An aspartate on a helix of the target, a DUF4760 domain-containing protein, lies beside a stretch of aromatic side chains, and the starting nanobody reaches across both. All structures and binding effects here come from computed models, not from measurements.

Target sequence: MTRHFIFKNYWWLGLLLGSTSAGAAYHFGGDDRVGLVGAAIAGTLGFYYFVQQQKLSETELFHNLFTAFNARYDQMNDQLAEIADRASDLTAADRNLIVDYFNLCAEEYLFYKEGYIHRDVWRFWCRGMLWYLRRHPFRDIWHDEVKSESFYGLSFSVIEQGAA

Starting nanobody: QVQLVESGGGLVQAGGSLRLSCAASESTSYLYAMGWFRQAPGPEREFVATIRLVSDKTYYRNSVKGRFTISRDNAKNTVYLQMNNMKPEDTAVYYCAAAVYNGLRSPGDYDYWGQGTQVTVSS

Folding the sequences together gives this model.
């Protein structure tokens, strides 16, 4: 990914481009060479500033996404695990909670498709989803809900492939 | 990829105390839970304690409730296990673990593992 390459390599890319530009400005700049070299230096610093600002924005977004998703899941986790272990009939509240969990999974998938979620994190999220979907109450409700909900394209096969 | 490094293991007298630390190599913002498992000579790692990083909810193995406390320092990306009133049966290799998803009580629910630190409780 071009963005990933730039974030890893911008320090030497900036030196290479800045040195080449300054060298060309000195060699070909004539009476204007001092100003052109200065412009090359300023452009290089501007490139570094721009890349640093983009890195900070992506780090902050990443942190905010994970905090929000994990907080939503944490509000559900104890009851979801209890439902997963229980042999008794589901209440209406239990069904609503399971549907809320599926909507959380779908939103996580949307952000994965948009490139905000690293493949390794997605793999582990898919393993977590399968932990629930392999169990009777979750599997049956999933089959019912997928008849009427697109879930941003999330499907059992997508989750299995993601977990691999 | 986060790397987990345990420290603080060693020899302690029965009834004594020991504090384990687990430092994460990078931000733990994407992790859901961190916890401790232990393995005595025998087939399995057993659950000791876990903490949910977003809420600081804690869960303990029944045999260590009241004696062990899990806590964390978010600024240092570090989780601690304070072990008080230690008993010879607490002797084991203690492993730090981290989970991206549901962070339950099984070793299979944890995605990253430390190398382990030996804890020995003498009679």

Numbering runs sequentially along each chain, without an antibody scheme. Mutations are always in the binder, and each variant is compared with its parent, the best design so far.

Would I regret ordering S55T with K57I, going by predicted binding?

Result: Probably; it gets far worse. In the parent's CDR2, S55 hydrogen-bonds to that aspartate, target D74, and K57 forms a salt bridge with it. The variant cannot be placed reliably on the target. Isoleucine removes the charge and threonine adds a branch, and either could be responsible.

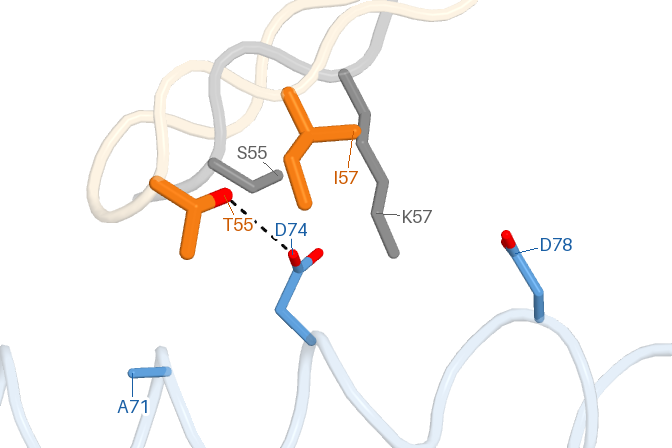
S55T and K57I near target A71, D74 and D78, with old side chains gray, new ones orange and target residues blue. The close-ups each come from a single predicted structure, whose polar contacts are dashed; the text goes by what most predictions agree on, which may be fewer bonds.

Which word fits the S55Y variant's predicted binding: stronger or weaker?

Result: Much weaker, with no dependable binding orientation. Tyrosine keeps a hydroxyl but probably holds it too far out to reproduce serine's hydrogen bond to target D74.

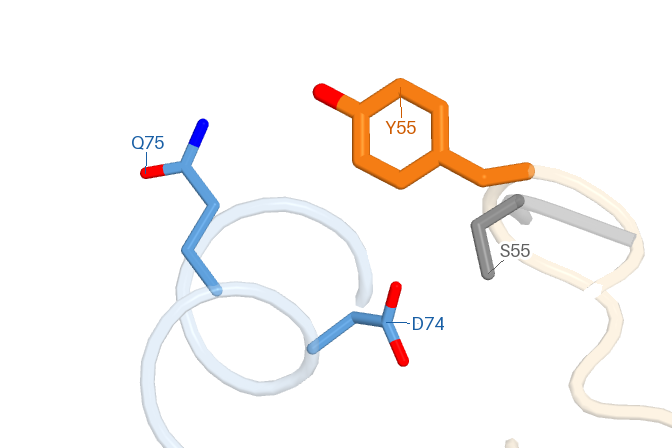
S55Y laid onto the parent's pose, beside target D74 and Q75.

Is the computed effect of R52L with Y101L on affinity positive, negative, or null?

Result: Strongly negative. In the parent, R52 of CDR2 forms salt bridges with target D74 and D78, while Y101 of CDR3 rests against target G128. Leucine supplies neither a charge nor a flat ring, but the model is too uncertain to show which loss matters.

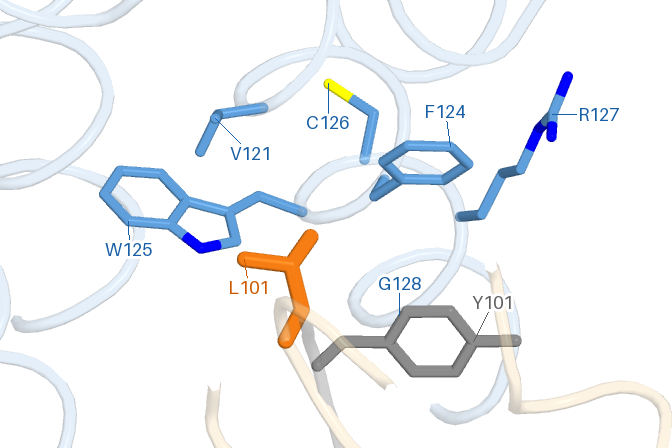
Y101L laid onto the parent's pose, near target F124, W125 and G128.

Is S29D with Y101F an order I'd regret?

Result: Probably; predicted binding falls sharply, and no convincing complex emerges. S29 in CDR1 originally touches target H63. The variant puts a negative charge there and strips the hydroxyl from binder Y101, and these effects cannot be separated.

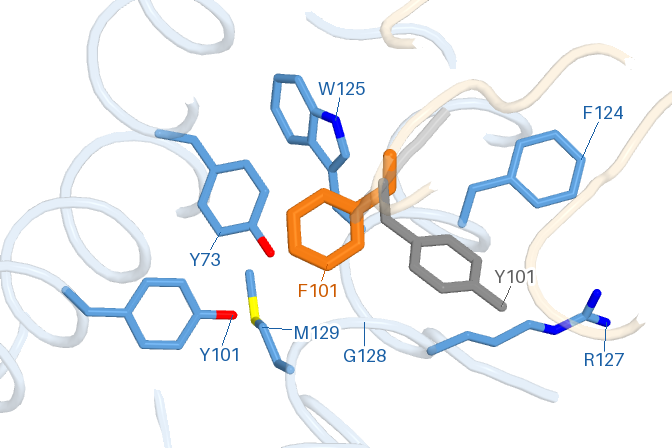
Binder mutation Y101F among target Y73, Y101, W125 and G128.

Is S55E expected to make binding stronger or weaker?

Result: Far weaker, with the binder's placement unresolved. Glutamate replaces the hydrogen-bond donor to target D74 with a longer, like-charged group. Taken with S55Y, this suggests the position needs a compact donor.

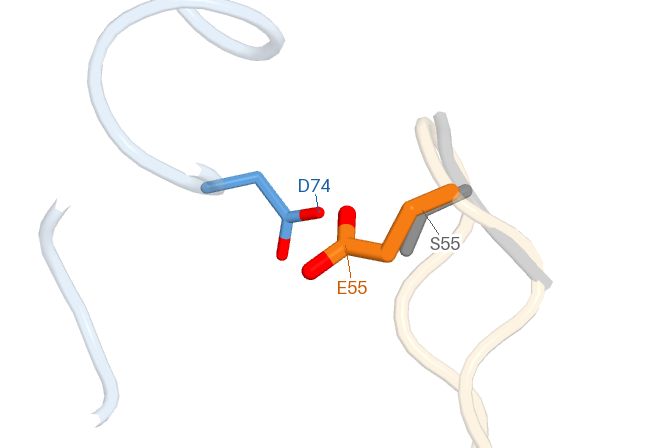
S55E laid onto the parent's pose, next to target D74.

Do L31S and D111V have a positive, negative, or null effect on modelled affinity?

Result: Negative, by a wide margin. The parent's L31 makes a backbone hydrogen bond to target N70, and its D111 lies against target F124. Serine could keep such a bond and valine could suit a ring, so these contacts do not explain the loss, and the variant's position is uncertain.

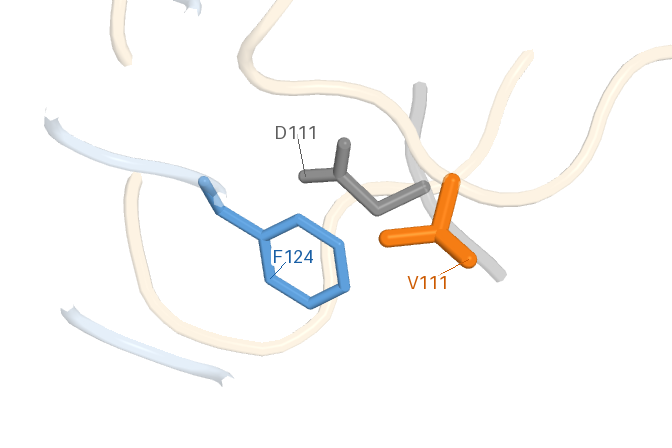
D111V beside target F124.

Would I regret ordering S29F with G108D, binding-wise?

Result: Probably; binding is predicted to be much worse. The parent's S29 meets target H63, whereas G108 in CDR3 has no consistent partner. Added bulk or lost glycine flexibility could be the cause, but there is no trustworthy structure to check.

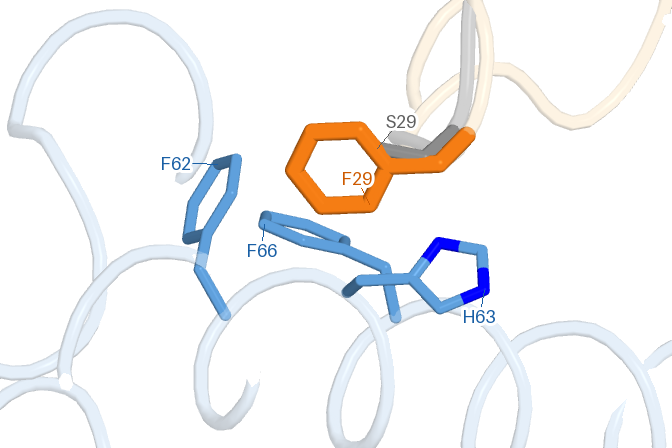
S29F laid onto the parent's pose, near target F62, H63 and F66.

Is computed binding stronger or weaker with R52F and D109E?

Result: Much weaker, with no settled docking geometry. Phenylalanine cannot replace arginine's salt bridges to target D74 and D78. Binder D109 only grazes target W131, so losing the arginine is the likelier cause, though neither mutation is tested alone.

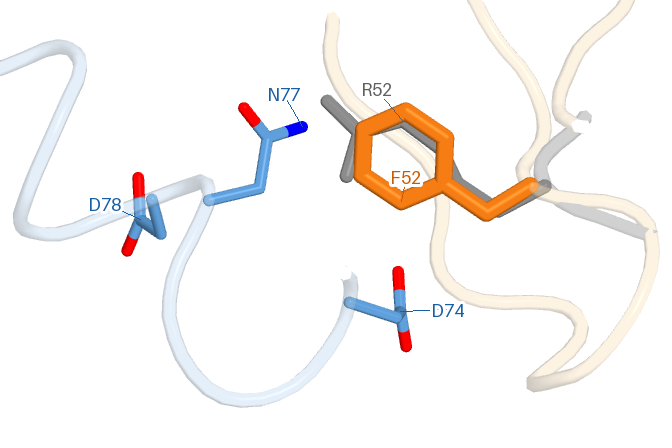
R52F facing target D74, N77 and D78.

Is the predicted effect of S29P on affinity positive, negative, or null?

Result: Negative. Proline gives up serine's contact with target H63, which binder Y30 takes over. Binder L31 loses its backbone hydrogen bond to target N70, and packing on target N77 and D74 thins. Proline's constrained backbone may shift CDR1.

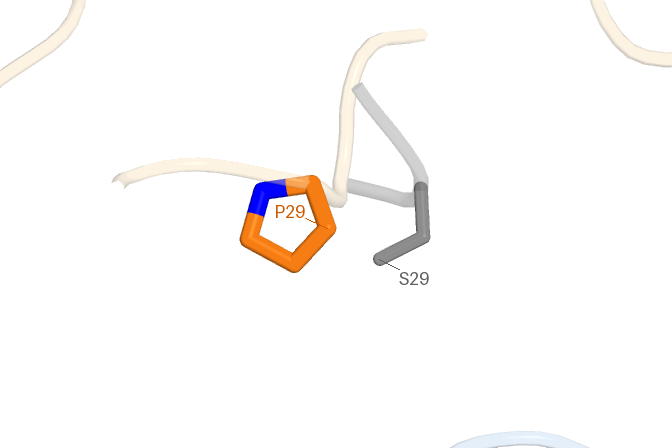
S29P with the parent laid onto the variant's pose, and no target residue close enough to draw.

Is D109I with Y112W something I'd regret ordering?

Result: Probably; modelled binding gets worse. Isoleucine meets target W131 more fully than aspartate does, and tryptophan keeps tyrosine's contact with target F124. However, binder L31 loses its backbone hydrogen bond to target N70. The larger ring may nudge the binder, but neither mutation can be singled out.

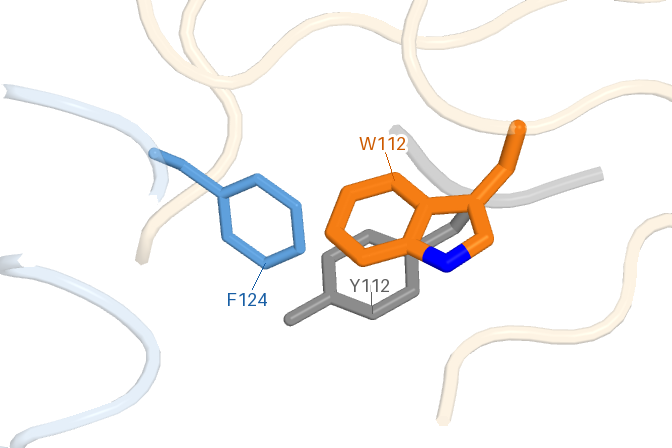
Y112W against target F124.

Pick the word for the D109T variant's predicted binding: stronger or weaker?

Result: Stronger. Threonine settles against target W131, which aspartate only brushes, and binder L104 gains a contact with target A81. A neutral side chain bearing a methyl group plausibly suits the indole ring better than a carboxylate does. This variant becomes the parent.

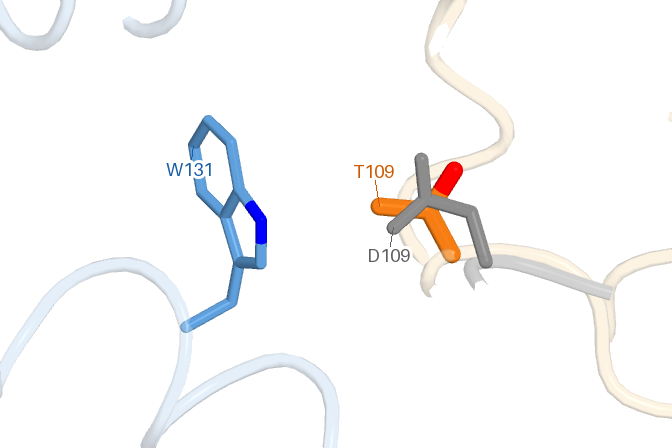
D109T beside target W131.

Is the computed effect of N102L with the reversal T109D positive, negative, or null?

Result: Positive. In the parent's CDR3, N102 hydrogen-bonds to target Y73 and to the backbone of target G128. Leucine gives up those bonds but keeps the backbone hydrogen bond to target N77 and the packing on G128, and it reaches target W131 and Y132. Burying a nonpolar side chain against these rings seems to outweigh the lost bonds, even as the restored D109 returns to skimming target W131. This variant is the new parent, carrying N102L without D109T.

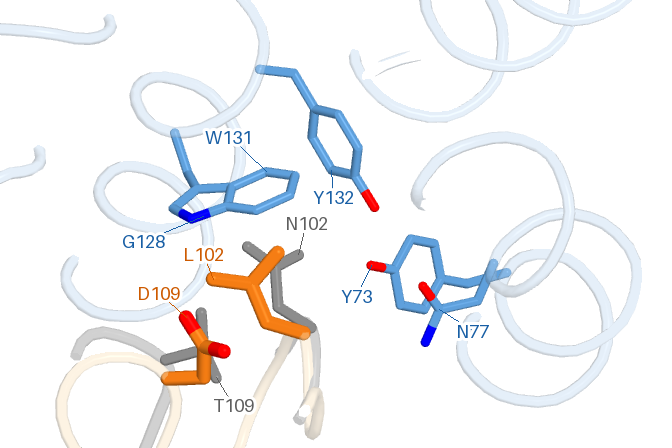
N102L and T109D with target Y73, N77, G128, W131 and Y132.

Would I regret an order for S29K with Y32E?

Result: Probably; expected binding drops steeply, and the complex cannot be modelled with confidence. The parent's Y32 lies across target N70, Y73, D74 and N77, hydrogen-bonding to the last two. Glutamate removes that ring and may repel target D74, though the lysine near target H63 could also contribute.

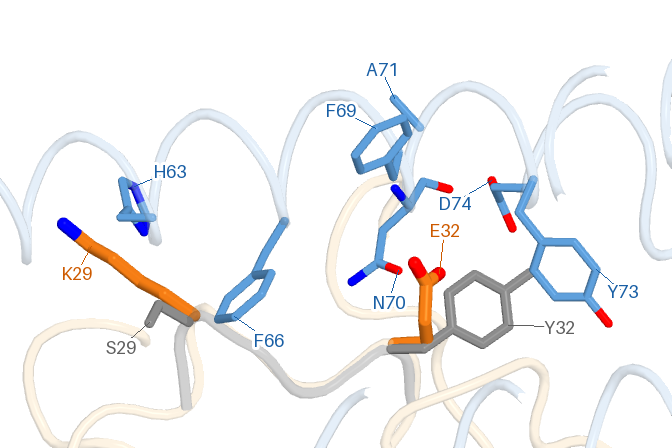
Y32E and S29K laid onto the parent's pose, near target H63, N70, Y73 and D74.

Does Y32I give stronger or weaker modelled binding?

Result: Far weaker. Isoleucine still touches target N70, Y73 and D74, but loses N77 and both hydrogen bonds. Binder K57 also loses its salt bridge, and binder R52 and V54 lose some packing. Tyrosine's reach and hydroxyl appear to hold this cluster together.

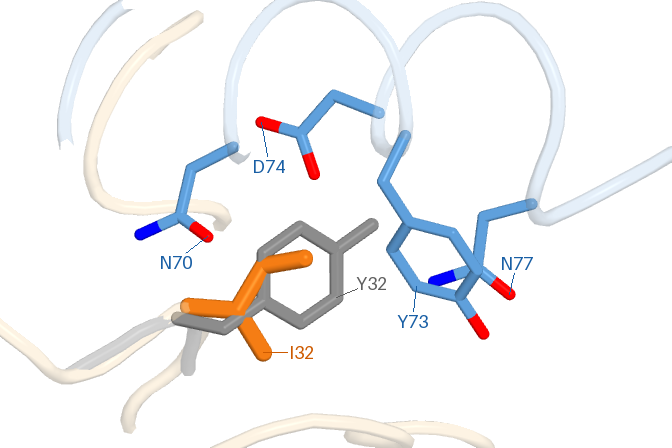
Y32I among target N70, Y73, D74 and N77.

Is L104P positive, negative, or null for predicted affinity?

Result: Strongly negative. Leucine spans target A81 and W131, while proline keeps only W131. Packing also disappears between binder Y59 and target D78, and between binder L102 and target G128, suggesting that proline distorts CDR3.

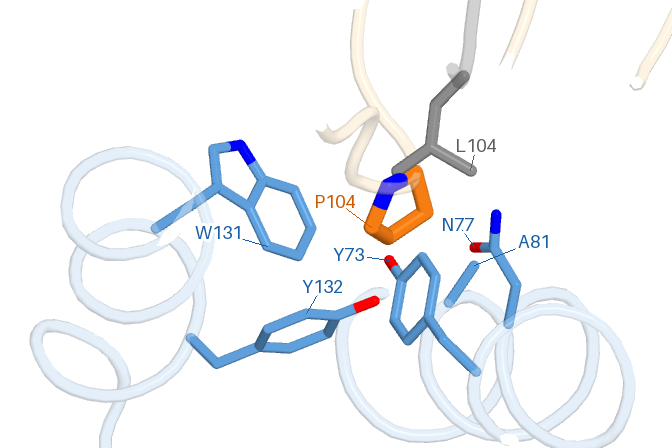
L104P near target N77, A81, W131 and Y132.

Is L104I something I'd regret ordering?

Result: Probably; computed binding gets worse. Isoleucine retains leucine's contact with target W131 but misses A81. The two side chains are isomers, so shape seems to matter here beyond hydrophobicity.

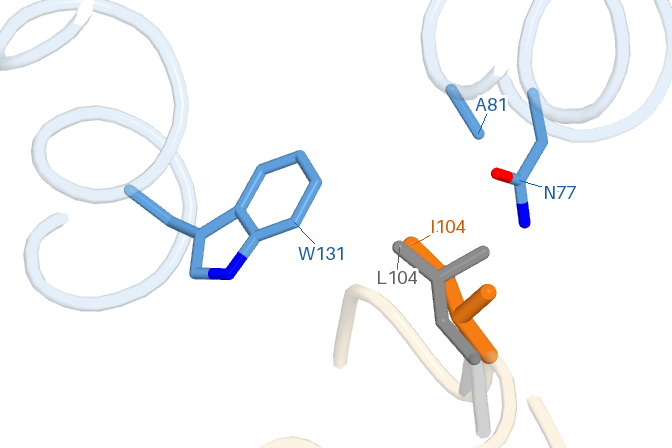
L104I beside target N77, A81 and W131.

Which describes predicted binding with Y30K and Y32L: stronger or weaker?

Result: Much weaker, with no reliable placement. The parent's Y30 rests on target F66 and V121, an unpromising surface for a charge. Leucine also cannot make the hydrogen bonds from binder Y32 to target D74 and N77. That fits the Y32I result, although either mutation could contribute.

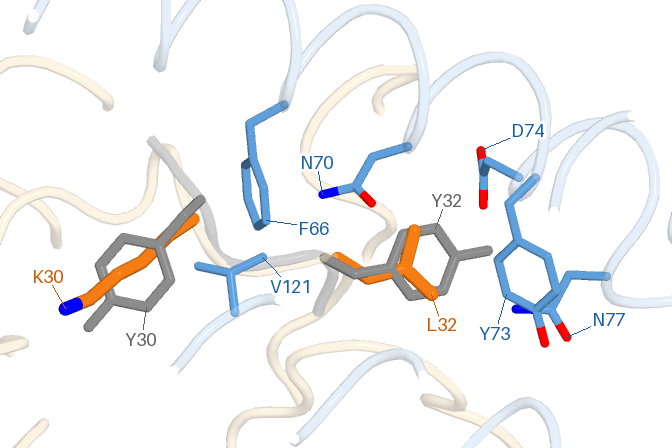
Y32L and Y30K laid onto the parent's pose, near target F66, D74, N77 and V121.

The best design overall differs from the start only by N102L, so that mutation accounts for its far better predicted binding.

Final nanobody: QVQLVESGGGLVQAGGSLRLSCAASESTSYLYAMGWFRQAPGPEREFVATIRLVSDKTYYRNSVKGRFTISRDNAKNTVYLQMNNMKPEDTAVYYCAAAVYLGLRSPGDYDYWGQGTQVTVSS

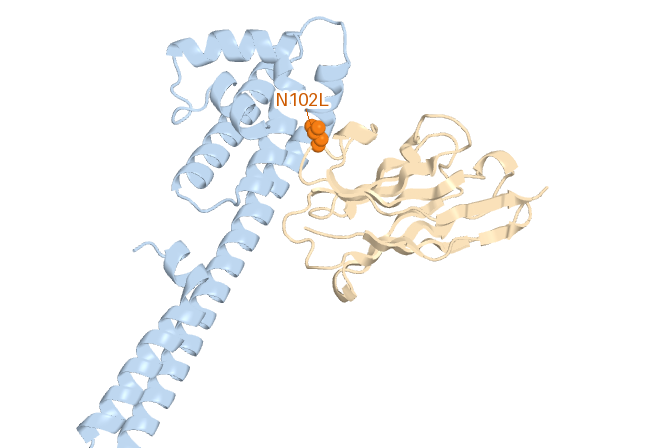
The final complex, with the target pale blue, the binder pale orange and the N102L side chain as orange spheres.

The predictions favor a binder that meets the target's acidic patch with donors and positive charges. Around target D74, N77 and D78, that means tyrosine at binder position 32 and a small serine at 55. Binder R52 and K57 supply salt bridges, though they are mutated only in pairs with other positions, and the untested binder Y59 adds a hydrogen bond.

On the aromatic surface, the models favor nonpolar side chains of fitting shape: leucine at binder 102 against target G128, W131 and Y132, and leucine at 104 spanning target A81 and W131. Binder Y30, V100, Y101, D111 and Y112 provide further packing. Threonine at binder 109 helps alone but is untested alongside L102. The predictions argue against large or acidic residues at binder 55, replacing the tyrosine at 32, proline at 29 or 104, and isoleucine at 104.